Replacements in an antibody Fv modelled against a Streptomyces DUF7683 protein

Target, a DUF7683 domain-containing protein from Streptomyces (possibly one domain of it): MKYVVVSYDKVSEAVEEETDVSSVGAERLAELIGVPVERLVDAYPLEERHRAALSAWAGLTFAADVYDYFLEVEAD

Starting Fv, heavy and light variable domains: VH: EVQLVQSGAEVKKPGESLKISCKGSGYTFTDNAIGWVRQMPGKGLEWMGMILVSELNTYYSEKFKVQVTISADKSISTAYLQWSSLKASDTAMYYCARINLFDEPQTAYWGQGTLVTVSS VL: DIVMTQTPLSLSVTPGQPASISCRSSQSLERLGGGHNLHWYLQKPGQSPQLLIYELSNRFSGVPDRFSGSGSGTDFTLKISRVEAEDVGVYYCMQLDRFFATFGQGTKVEIK

In silico complex, binder last:
Amino acid sequence: MKYVVVSYDKVSEAVEEETDVSSVGAERLAELIGVPVERLVDAYPLEERHRAALSAWAGLTFAADVYDYFLEVEAD
Amino acid sequence: EVQLVQSGAEVKKPGESLKISCKGSGYTFTDNAIGWVRQMPGKGLEWMGMILVSELNTYYSEKFKVQVTISADKSISTAYLQWSSLKASDTAMYYCARINLFDEPQTAYWGQGTLVTVSS
Amino acid sequence: DIVMTQTPLSLSVTPGQPASISCRSSQSLERLGGGHNLHWYLQKPGQSPQLLIYELSNRFSGVPDRFSGSGSGTDFTLKISRVEAEDVGVYYCMQLDRFFATFGQGTKVEIK
């Protein structure tokens, strides 16, 4: 499983950027989202608390006034 | 228990404005989304759009994008569907549904519906 | 835009007999990890829609085991092993992907 932060433009709804965050670890990401790791298989909206953690853990920068962000899962 | 209670039936004329409501209880309103669904008389279900309540982000199906406004008031756990100028073709039943963003099932809980009748 | 197509649009069933409803999507609904964003609802006469099956094959709480969902990719089926009078209504398949959901046209199930 590969875990990716995907940005969507709030107006056009097009994908702007994808950032691999698999190095954070599936269990940490699952705990952050609030689901069991075996169910971390969907697309999850990243709210302020999620974005703050990912900034700290993976150095991501968020422009939440312009983009919506999701944690998404890709097959290896 | 999760409940969604919608405002009462409306009888309106073309050109009038309208705002209908959907109040959620029994769950953390701001951790969820509210979707809106239209059902025209004798027709099927149509997705209109949703609001992610925590940051008030809205997403509209293309058909409804300029037709309606979706909003929410977090302080009273209420989402809204609003028209600035109703048309006769807006006559329908309108449902709200809770979208659970972080667990399954995502769409188990629906409001009772609000009947909107627009006639001249 | 994901189009959901149901067949048949109407179904008349003798009580106790099986029923089967097909739903097809214009794009794959398979999530990474093998799950599917496919859900089934029943709208009984005069009522709000109620969830039957979520994520392809999971029965919602209180749904009888005579209801089952199956399929993969773009082709999905709801089965009722023995139709009862209380099963009358319109059945909808639905997908929800991030921002957008779409419903099938509905399948009206009646008892003859």

The site took in a hydrophobic patch of the target around Ile33, Tyr44 and Pro45, a helical stretch from Glu48 to Arg51, and the strand residues Tyr8, Asp68, Phe70 and Glu72. Target loops added the charges of Lys10, Glu13, Arg39, Asp42 and Glu47.

Antibody residues are marked heavy or light and numbered sequentially along each chain. Each mutant was compared with the parent, meaning the best design up to that point. All structures and outcomes were computed, and none was confirmed by experiment.

Light Arg31Gln left predicted binding about the same. The arginine, in CDR-L1, had rested against target Val41 and Asp42 and formed a salt bridge with the latter. Glutamine cannot supply that charge, but the mutant could not be placed reliably, so the contacts did not explain why it was tolerated. The starting design remained the parent.

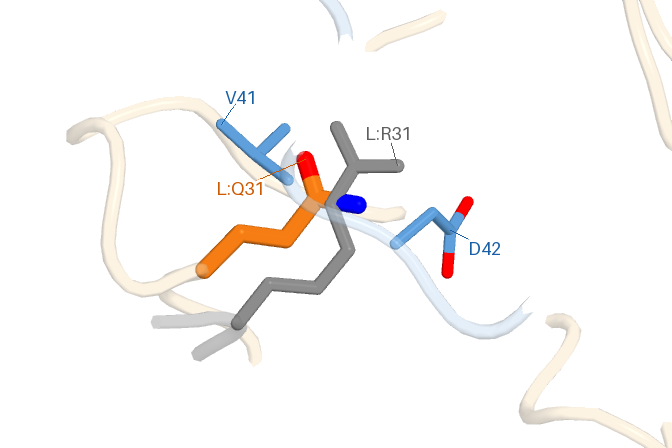
Light Arg31Gln beside target Val41 and Asp42, with the old side chain in gray, the new one in orange and target residues in blue. The close-ups each come from a single predicted structure, whose polar contacts are dashed; the text follows the consensus of the predictions, so the two can differ.

Heavy Phe102Tyr/light Leu32Pro made predicted binding much stronger. In CDR-H3, the tyrosine kept the phenylalanine's packing against target Ile33, Tyr44, Pro45 and His50, and added hydrogen bonds to Glu47 and the backbone of Pro45. In CDR-L1, the proline still lay against target Val73 and Glu74 but no longer reached Ala75. Elsewhere, heavy Glu55 was relieved of the nearby like charge of target Glu48, heavy Asn57 lost its hydrogen bond to target Asp68, and light Phe99 came off target Tyr8. A hydroxyl finding partners at the edge of a hydrophobic patch was a plausible source of the gain, though neither replacement was tested alone. Both were carried forward.

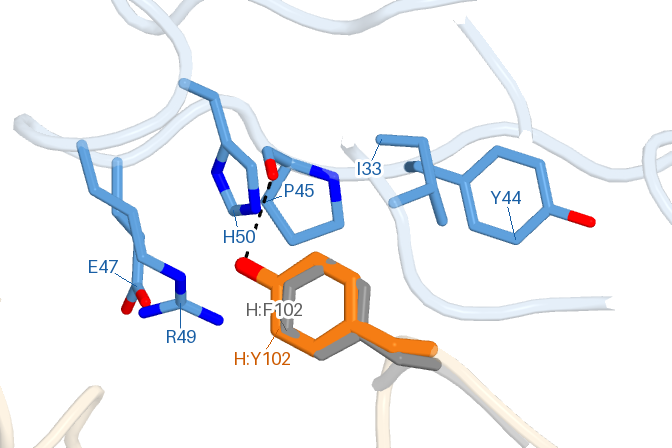
Heavy Phe102Tyr among target Ile33, Tyr44, Pro45, Glu47, Arg49 and His50.

With heavy Glu55Arg/Tyr102Phe, predicted binding was much weaker. In the parent, heavy Glu55 of CDR-H2 touched target Glu47, hydrogen-bonded to the backbone of Glu48 and paired with Arg51. The mutant gave no trustworthy structure. On chemical grounds, arginine would put a positive charge opposite target Arg51 and phenylalanine would forfeit the tyrosine's hydrogen bonds, so either could have contributed.

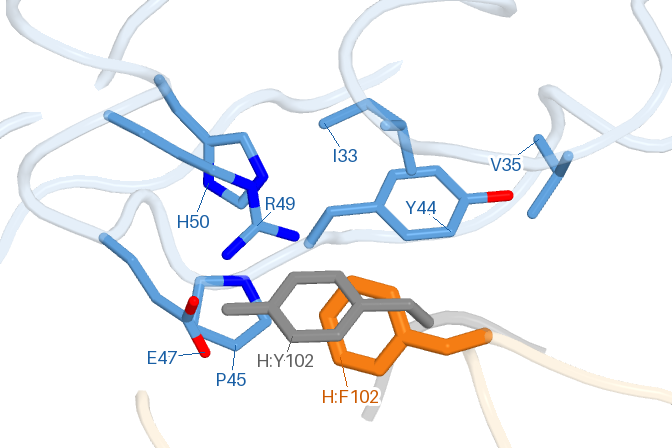
Heavy Tyr102Phe with target Ile33, Val35, Tyr44, Pro45, Glu47, Arg49 and His50.

Heavy Tyr102Phe/Asp103Glu also weakened predicted binding greatly. The phenylalanine ring stayed on its patch, but the hydrogen bonds to target Pro45 and Glu47 were gone. Heavy Asp103 had formed a salt bridge with target Arg39, whereas the longer glutamate found no lasting partner despite having the same charge. Each of these conservative replacements thus removed polar contacts, and their shares of the loss could not be separated.

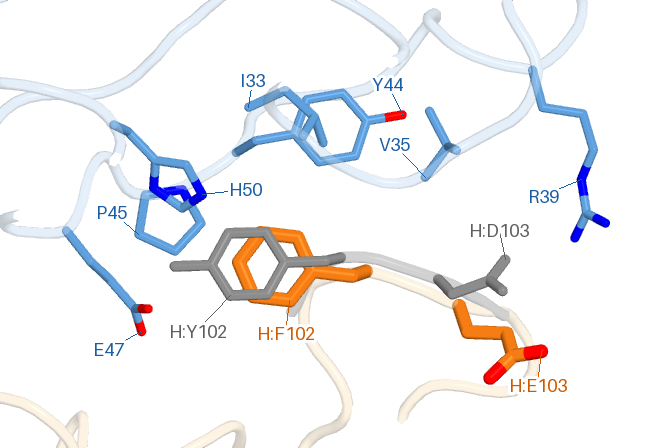
Heavy Tyr102Phe/Asp103Glu with target Ile33, Arg39, Tyr44, Pro45, Glu47 and His50.

Heavy Leu52Arg gave stronger predicted binding and became the parent. The leucine, in CDR-H2, had leaned on target Glu47, offering only a nonpolar surface to an acidic residue. The arginine lay along target Pro45 and formed a salt bridge with Asp68, while light Phe99 regained contact with target Tyr8. Arginine probably suited this spot because its aliphatic stem could pack while its charged tip reached the carboxylate.

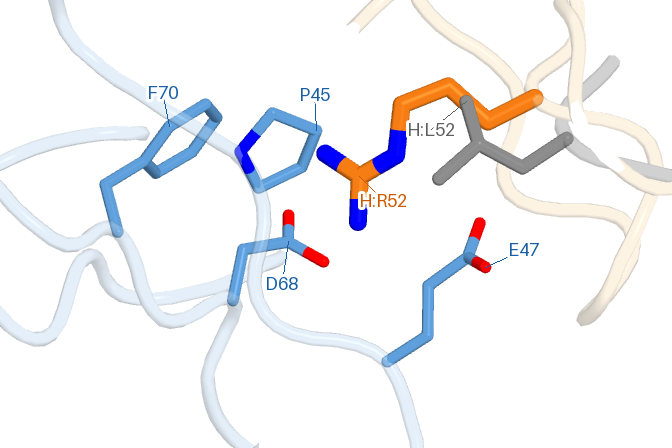
Heavy Leu52Arg near target Pro45, Glu47, Asp68 and Phe70.

For heavy Ser54His/light Phe100Tyr, the prediction was much weaker binding. The serine, in CDR-H2, had only grazed target Glu47, and the phenylalanine, in CDR-L3, had rested on target Glu13. Both replacements added bulk, which may have crowded the interface, but the modelled arrangement was too uncertain to locate the trouble.

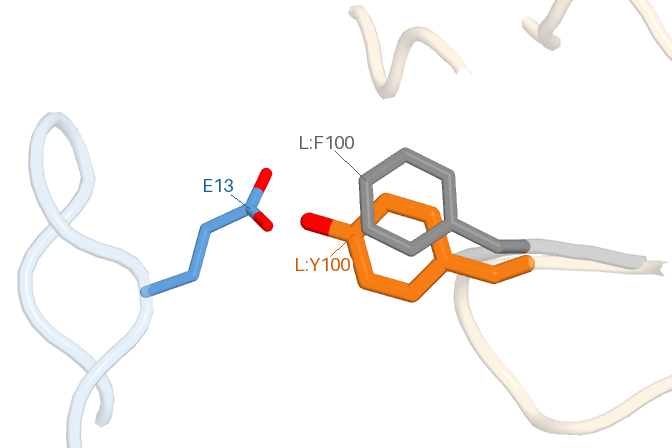
Light Phe100Tyr beside target Glu13, with the mutant laid onto the parent's pose.

Light Gly33Glu sharply weakened predicted binding. This CDR-L1 glycine had made only glancing contact with target Met1, Val41 and Val73, and no dependable placement emerged for the mutant. Glutamate may have been too large for the space, or unwelcome near target Asp42. The loop may also have relied on the backbone freedom of glycine.

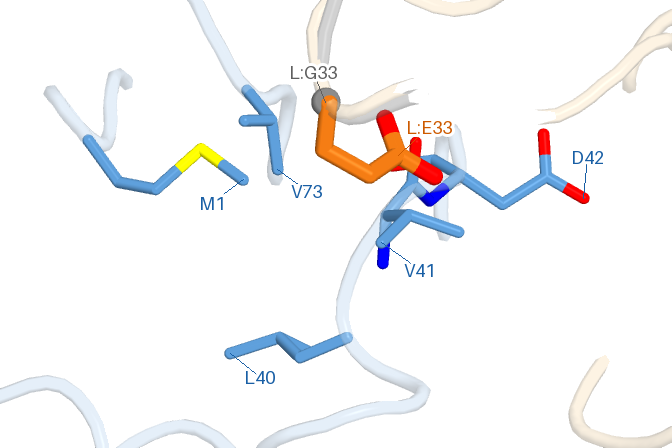
Light Gly33Glu laid onto the parent's pose, near target Met1, Leu40, Val41, Asp42 and Val73.

Heavy Glu55Tyr was predicted to bind far more weakly than the parent. The glutamate had held both the backbone of target Glu48 and the side chain of Arg51. Where the tyrosine would sit remained unclear, but a neutral ring cannot form that salt bridge, which suggested that this helical stretch favored a carboxylate opposite it.

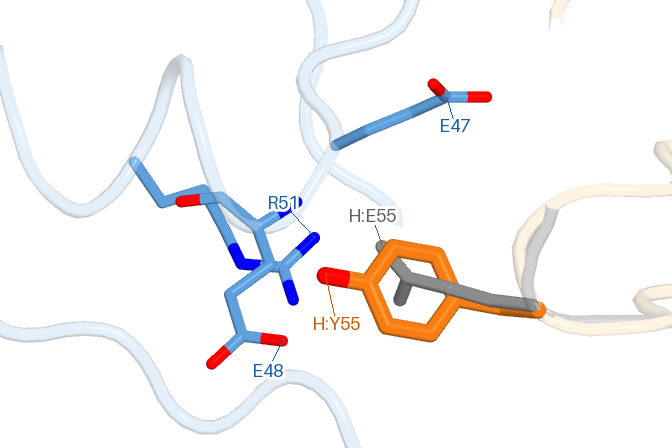
Heavy Glu55Tyr laid onto the parent's pose, near target Glu47, Glu48 and Arg51.

Light Arg98Lys made little difference to predicted binding and was not kept. In CDR-L3, the lysine reproduced the arginine's packing against target Tyr8, Ala43 and Phe70 and its salt bridge with Glu72, giving up only the hydrogen bond to Tyr8. That bond appeared dispensable as long as a long, positive side chain filled the position.

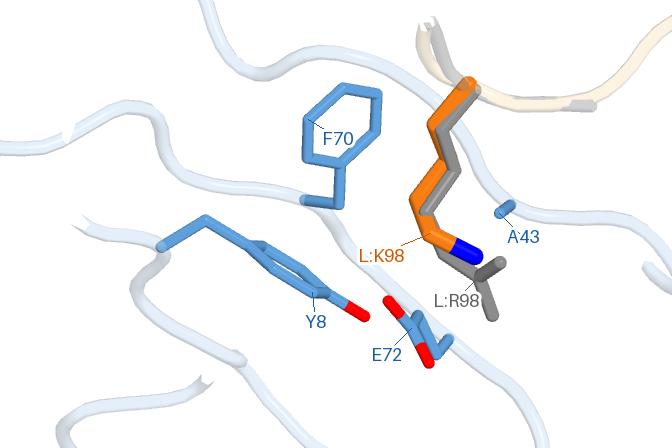
Light Arg98Lys among target Tyr8, Ala43, Phe70 and Glu72.

After heavy Arg52Phe/light Phe99Arg, predicted binding was essentially unchanged, and the parent stood. The new heavy phenylalanine kept the contact with target Pro45 but lost the salt bridge to Asp68. The new light arginine, in CDR-L3, lay against target Tyr8, Asp68 and Phe70 as its predecessor had, and formed its own salt bridge with Asp68. The replacements may therefore have offset each other, with the same target acid receiving a positive partner from the other chain.

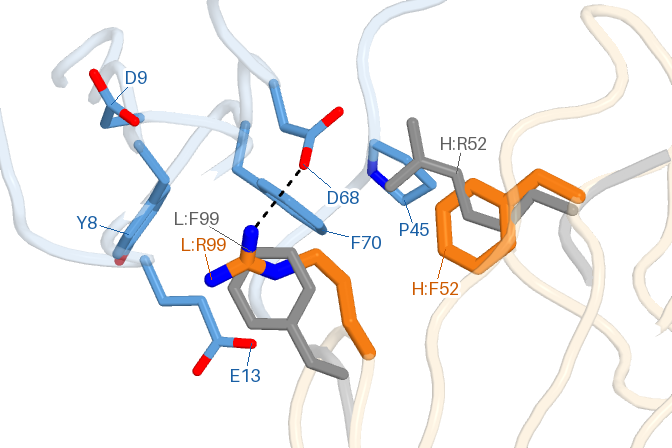
Heavy Arg52Phe/light Phe99Arg with target Tyr8, Asp9, Glu13, Pro45, Asp68 and Phe70.

Heavy Asn57Lys/light Pro32Ile led to much weaker predicted binding. The asparagine, in CDR-H2, had just brushed target Lys10 and Asp68, whereas the lysine pressed against Lys10 and brought like charges together. The isoleucine extended the proline's contact with target Val73 and Glu74 to Met1 and Ala75, and light Phe99 slipped off target Asp68. Charge repulsion was a reasonable explanation, although removing the proline's constraint on CDR-L1 could also have mattered.

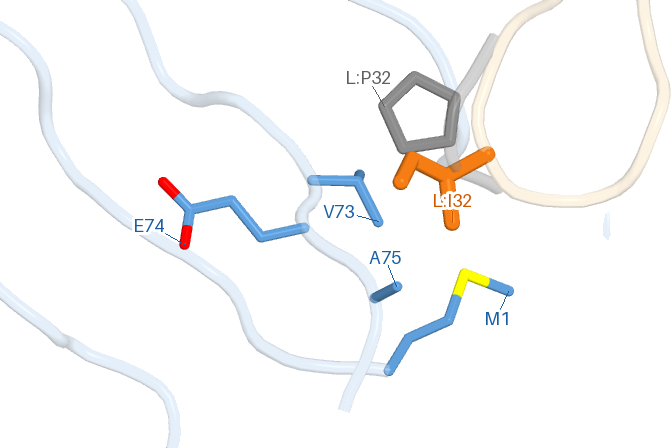
Light Pro32Ile against target Met1, Val73, Glu74 and Ala75.

Heavy Ser54Arg left predicted binding far weaker. The serine had sat at the very edge of contact with target Glu47, so an arginine might have been expected to pair with that acid, but no reliable complex was obtained. Together with the earlier mutant carrying histidine here, the result hinted that the position had little room for a large side chain.

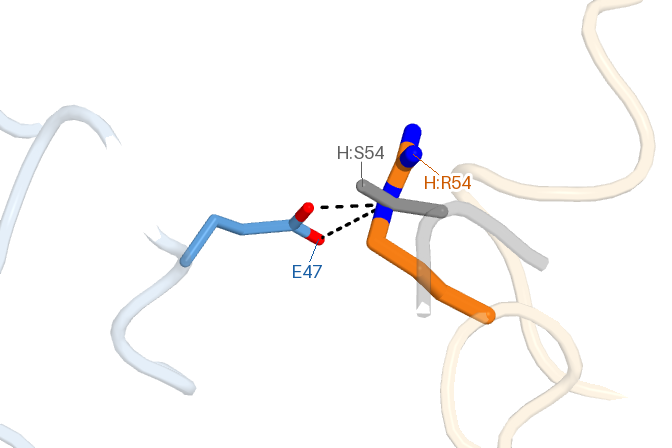
Heavy Ser54Arg beside target Glu47.

Heavy Tyr59Lys/Glu104Tyr strengthened predicted binding, and both replacements passed into the parent. In CDR-H2, heavy Tyr59 had touched and hydrogen-bonded to target Asp68. The lysine made a salt bridge there instead and also hydrogen-bonded to the backbone of target Lys10. In CDR-H3, heavy Glu104 had sat close to the like charge of target Asp42, to which the new tyrosine formed a hydrogen bond. Light Glu55 also ceased to lie near that aspartate. Each replacement seemed a better match for an acidic surface, but neither could be credited alone.

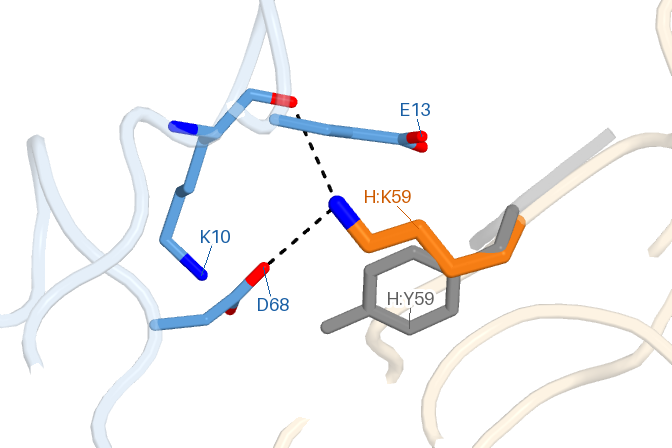
Heavy Tyr59Lys near target Lys10, Glu13 and Asp68.

With heavy Glu55Ala, predicted binding became much weaker. Alanine lost the hydrogen bond to the target Glu48 backbone and the salt bridge to Arg51, and made no consistent contact of its own. The Fv shifted on the target, taking heavy Arg52 off target Pro45 and light Phe99 off target Glu13. Since a small side chain fared poorly here just as a large one had, the missing carboxylate was a likelier cause than crowding.

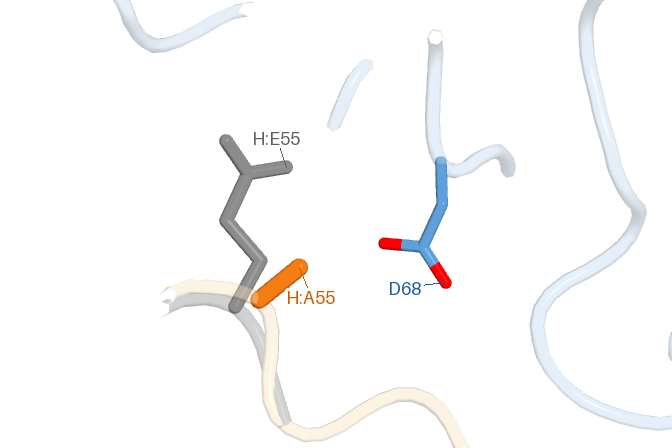
Heavy Glu55Ala with target Asp68, the parent Fv laid onto the mutant's pose.

Light Phe99Glu weakened predicted binding. The phenylalanine had covered target Tyr8, Glu13 and Phe70, while the glutamate kept only Phe70 and brought a negative charge close to Asp68. Heavy Arg52 switched its salt bridge from target Asp68 to Glu47, and heavy Lys59 lost its hydrogen bond to the target Lys10 backbone. Light Pro32 picked up contact with target Val73, apparently too little to offset the lost aromatic packing and the disturbed charge pairing.

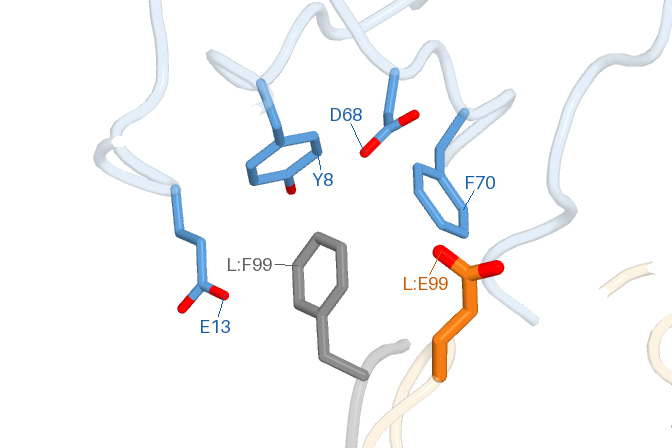
Light Phe99Glu among target Tyr8, Glu13, Asp68 and Phe70.

Heavy Arg52Ser had no appreciable effect on predicted binding, so the arginine stayed. Serine gave up the packing against target Pro45 and the salt bridge to Asp68, and hydrogen-bonded to Glu47. Further hydrogen bonds joined heavy Ser54 to target Glu47 and heavy Asn57 to target Lys10. Against this, heavy Glu55 came near the like charge of target Glu48, and light Phe99 left target Tyr8 and Glu13. The new bonds may have compensated, and heavy Lys59 now offered target Asp68 a positive partner that had been absent when the arginine was introduced.

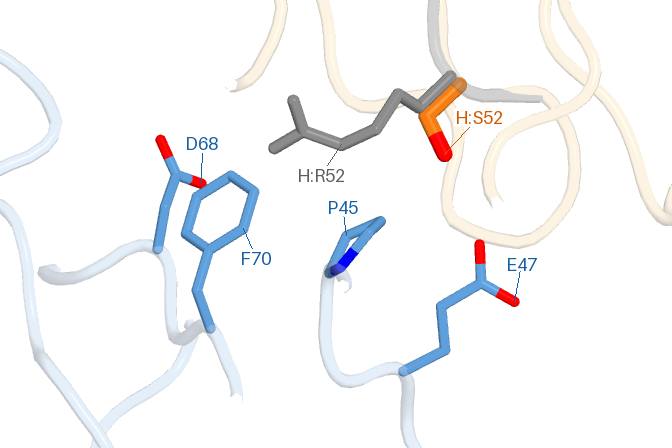
Heavy Arg52Ser near target Pro45, Glu47, Asp68 and Phe70.

Light Phe100His produced stronger predicted binding and was kept. In the parent, the phenylalanine only skimmed target Glu13. The histidine settled against that residue and hydrogen-bonded to it. A smaller ring able to donate a hydrogen bond probably suited the glutamate better than a purely hydrophobic one.

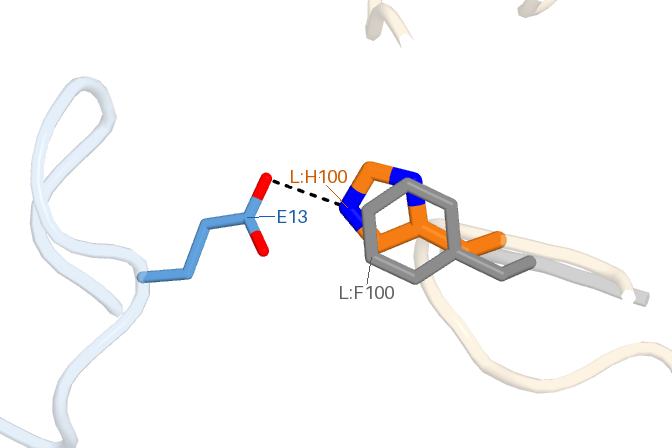
Light Phe100His beside target Glu13.

That mutant was the best design of the series. It differed from the start by heavy Leu52Arg/Tyr59Lys/Phe102Tyr/Glu104Tyr and light Leu32Pro/Phe100His. Its predicted binding was much stronger than that of the start, and its interface was modelled with confidence.

Final Fv: VH: EVQLVQSGAEVKKPGESLKISCKGSGYTFTDNAIGWVRQMPGKGLEWMGMIRVSELNTKYSEKFKVQVTISADKSISTAYLQWSSLKASDTAMYYCARINLYDYPQTAYWGQGTLVTVSS VL: DIVMTQTPLSLSVTPGQPASISCRSSQSLERPGGGHNLHWYLQKPGQSPQLLIYELSNRFSGVPDRFSGSGSGTDFTLKISRVEAEDVGVYYCMQLDRFHATFGQGTKVEIK

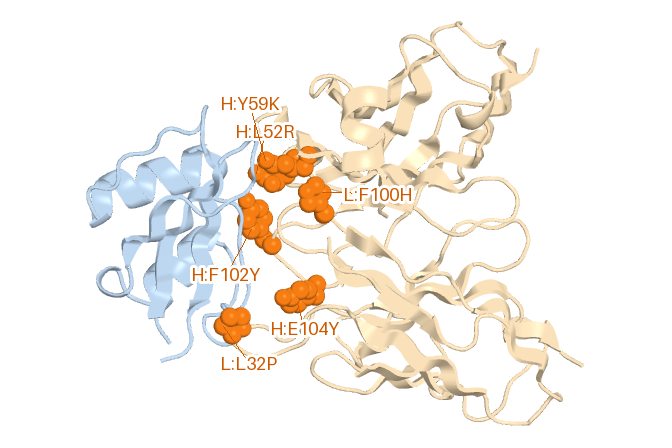
The whole final complex, with the target in pale blue, the Fv in pale orange and the side chains that differ from the start as orange spheres.

Overall, the predictions favored aromatic packing surrounded by well-matched polar groups. The clearest preference was for glutamate at heavy 55, facing target Arg51 and the Glu48 backbone. In CDR-H3, the favored designs had tyrosine at heavy 102 on the patch around target Pro45, aspartate at heavy 103 for target Arg39, and a neutral hydrogen-bonding tyrosine at heavy 104 for target Asp42. These positions, like the proline at light 32, were varied only alongside another replacement.

The target's acids were generally best met by positive charges or hydrogen-bond donors. Target Asp68 could take its positive partner from heavy 52, heavy 59 or light 99, and target Glu72 accepted either arginine or lysine at light 98. Histidine at light 100 suited target Glu13, while phenylalanine at light 99 covered target Tyr8 and Phe70. The predictions argued against removing the acid at heavy 55, placing one at light 99, or exchanging the small residues at heavy 54 and light 33 for large charged ones. With less certainty, they also disfavored a positive charge at heavy 57, next to target Lys10.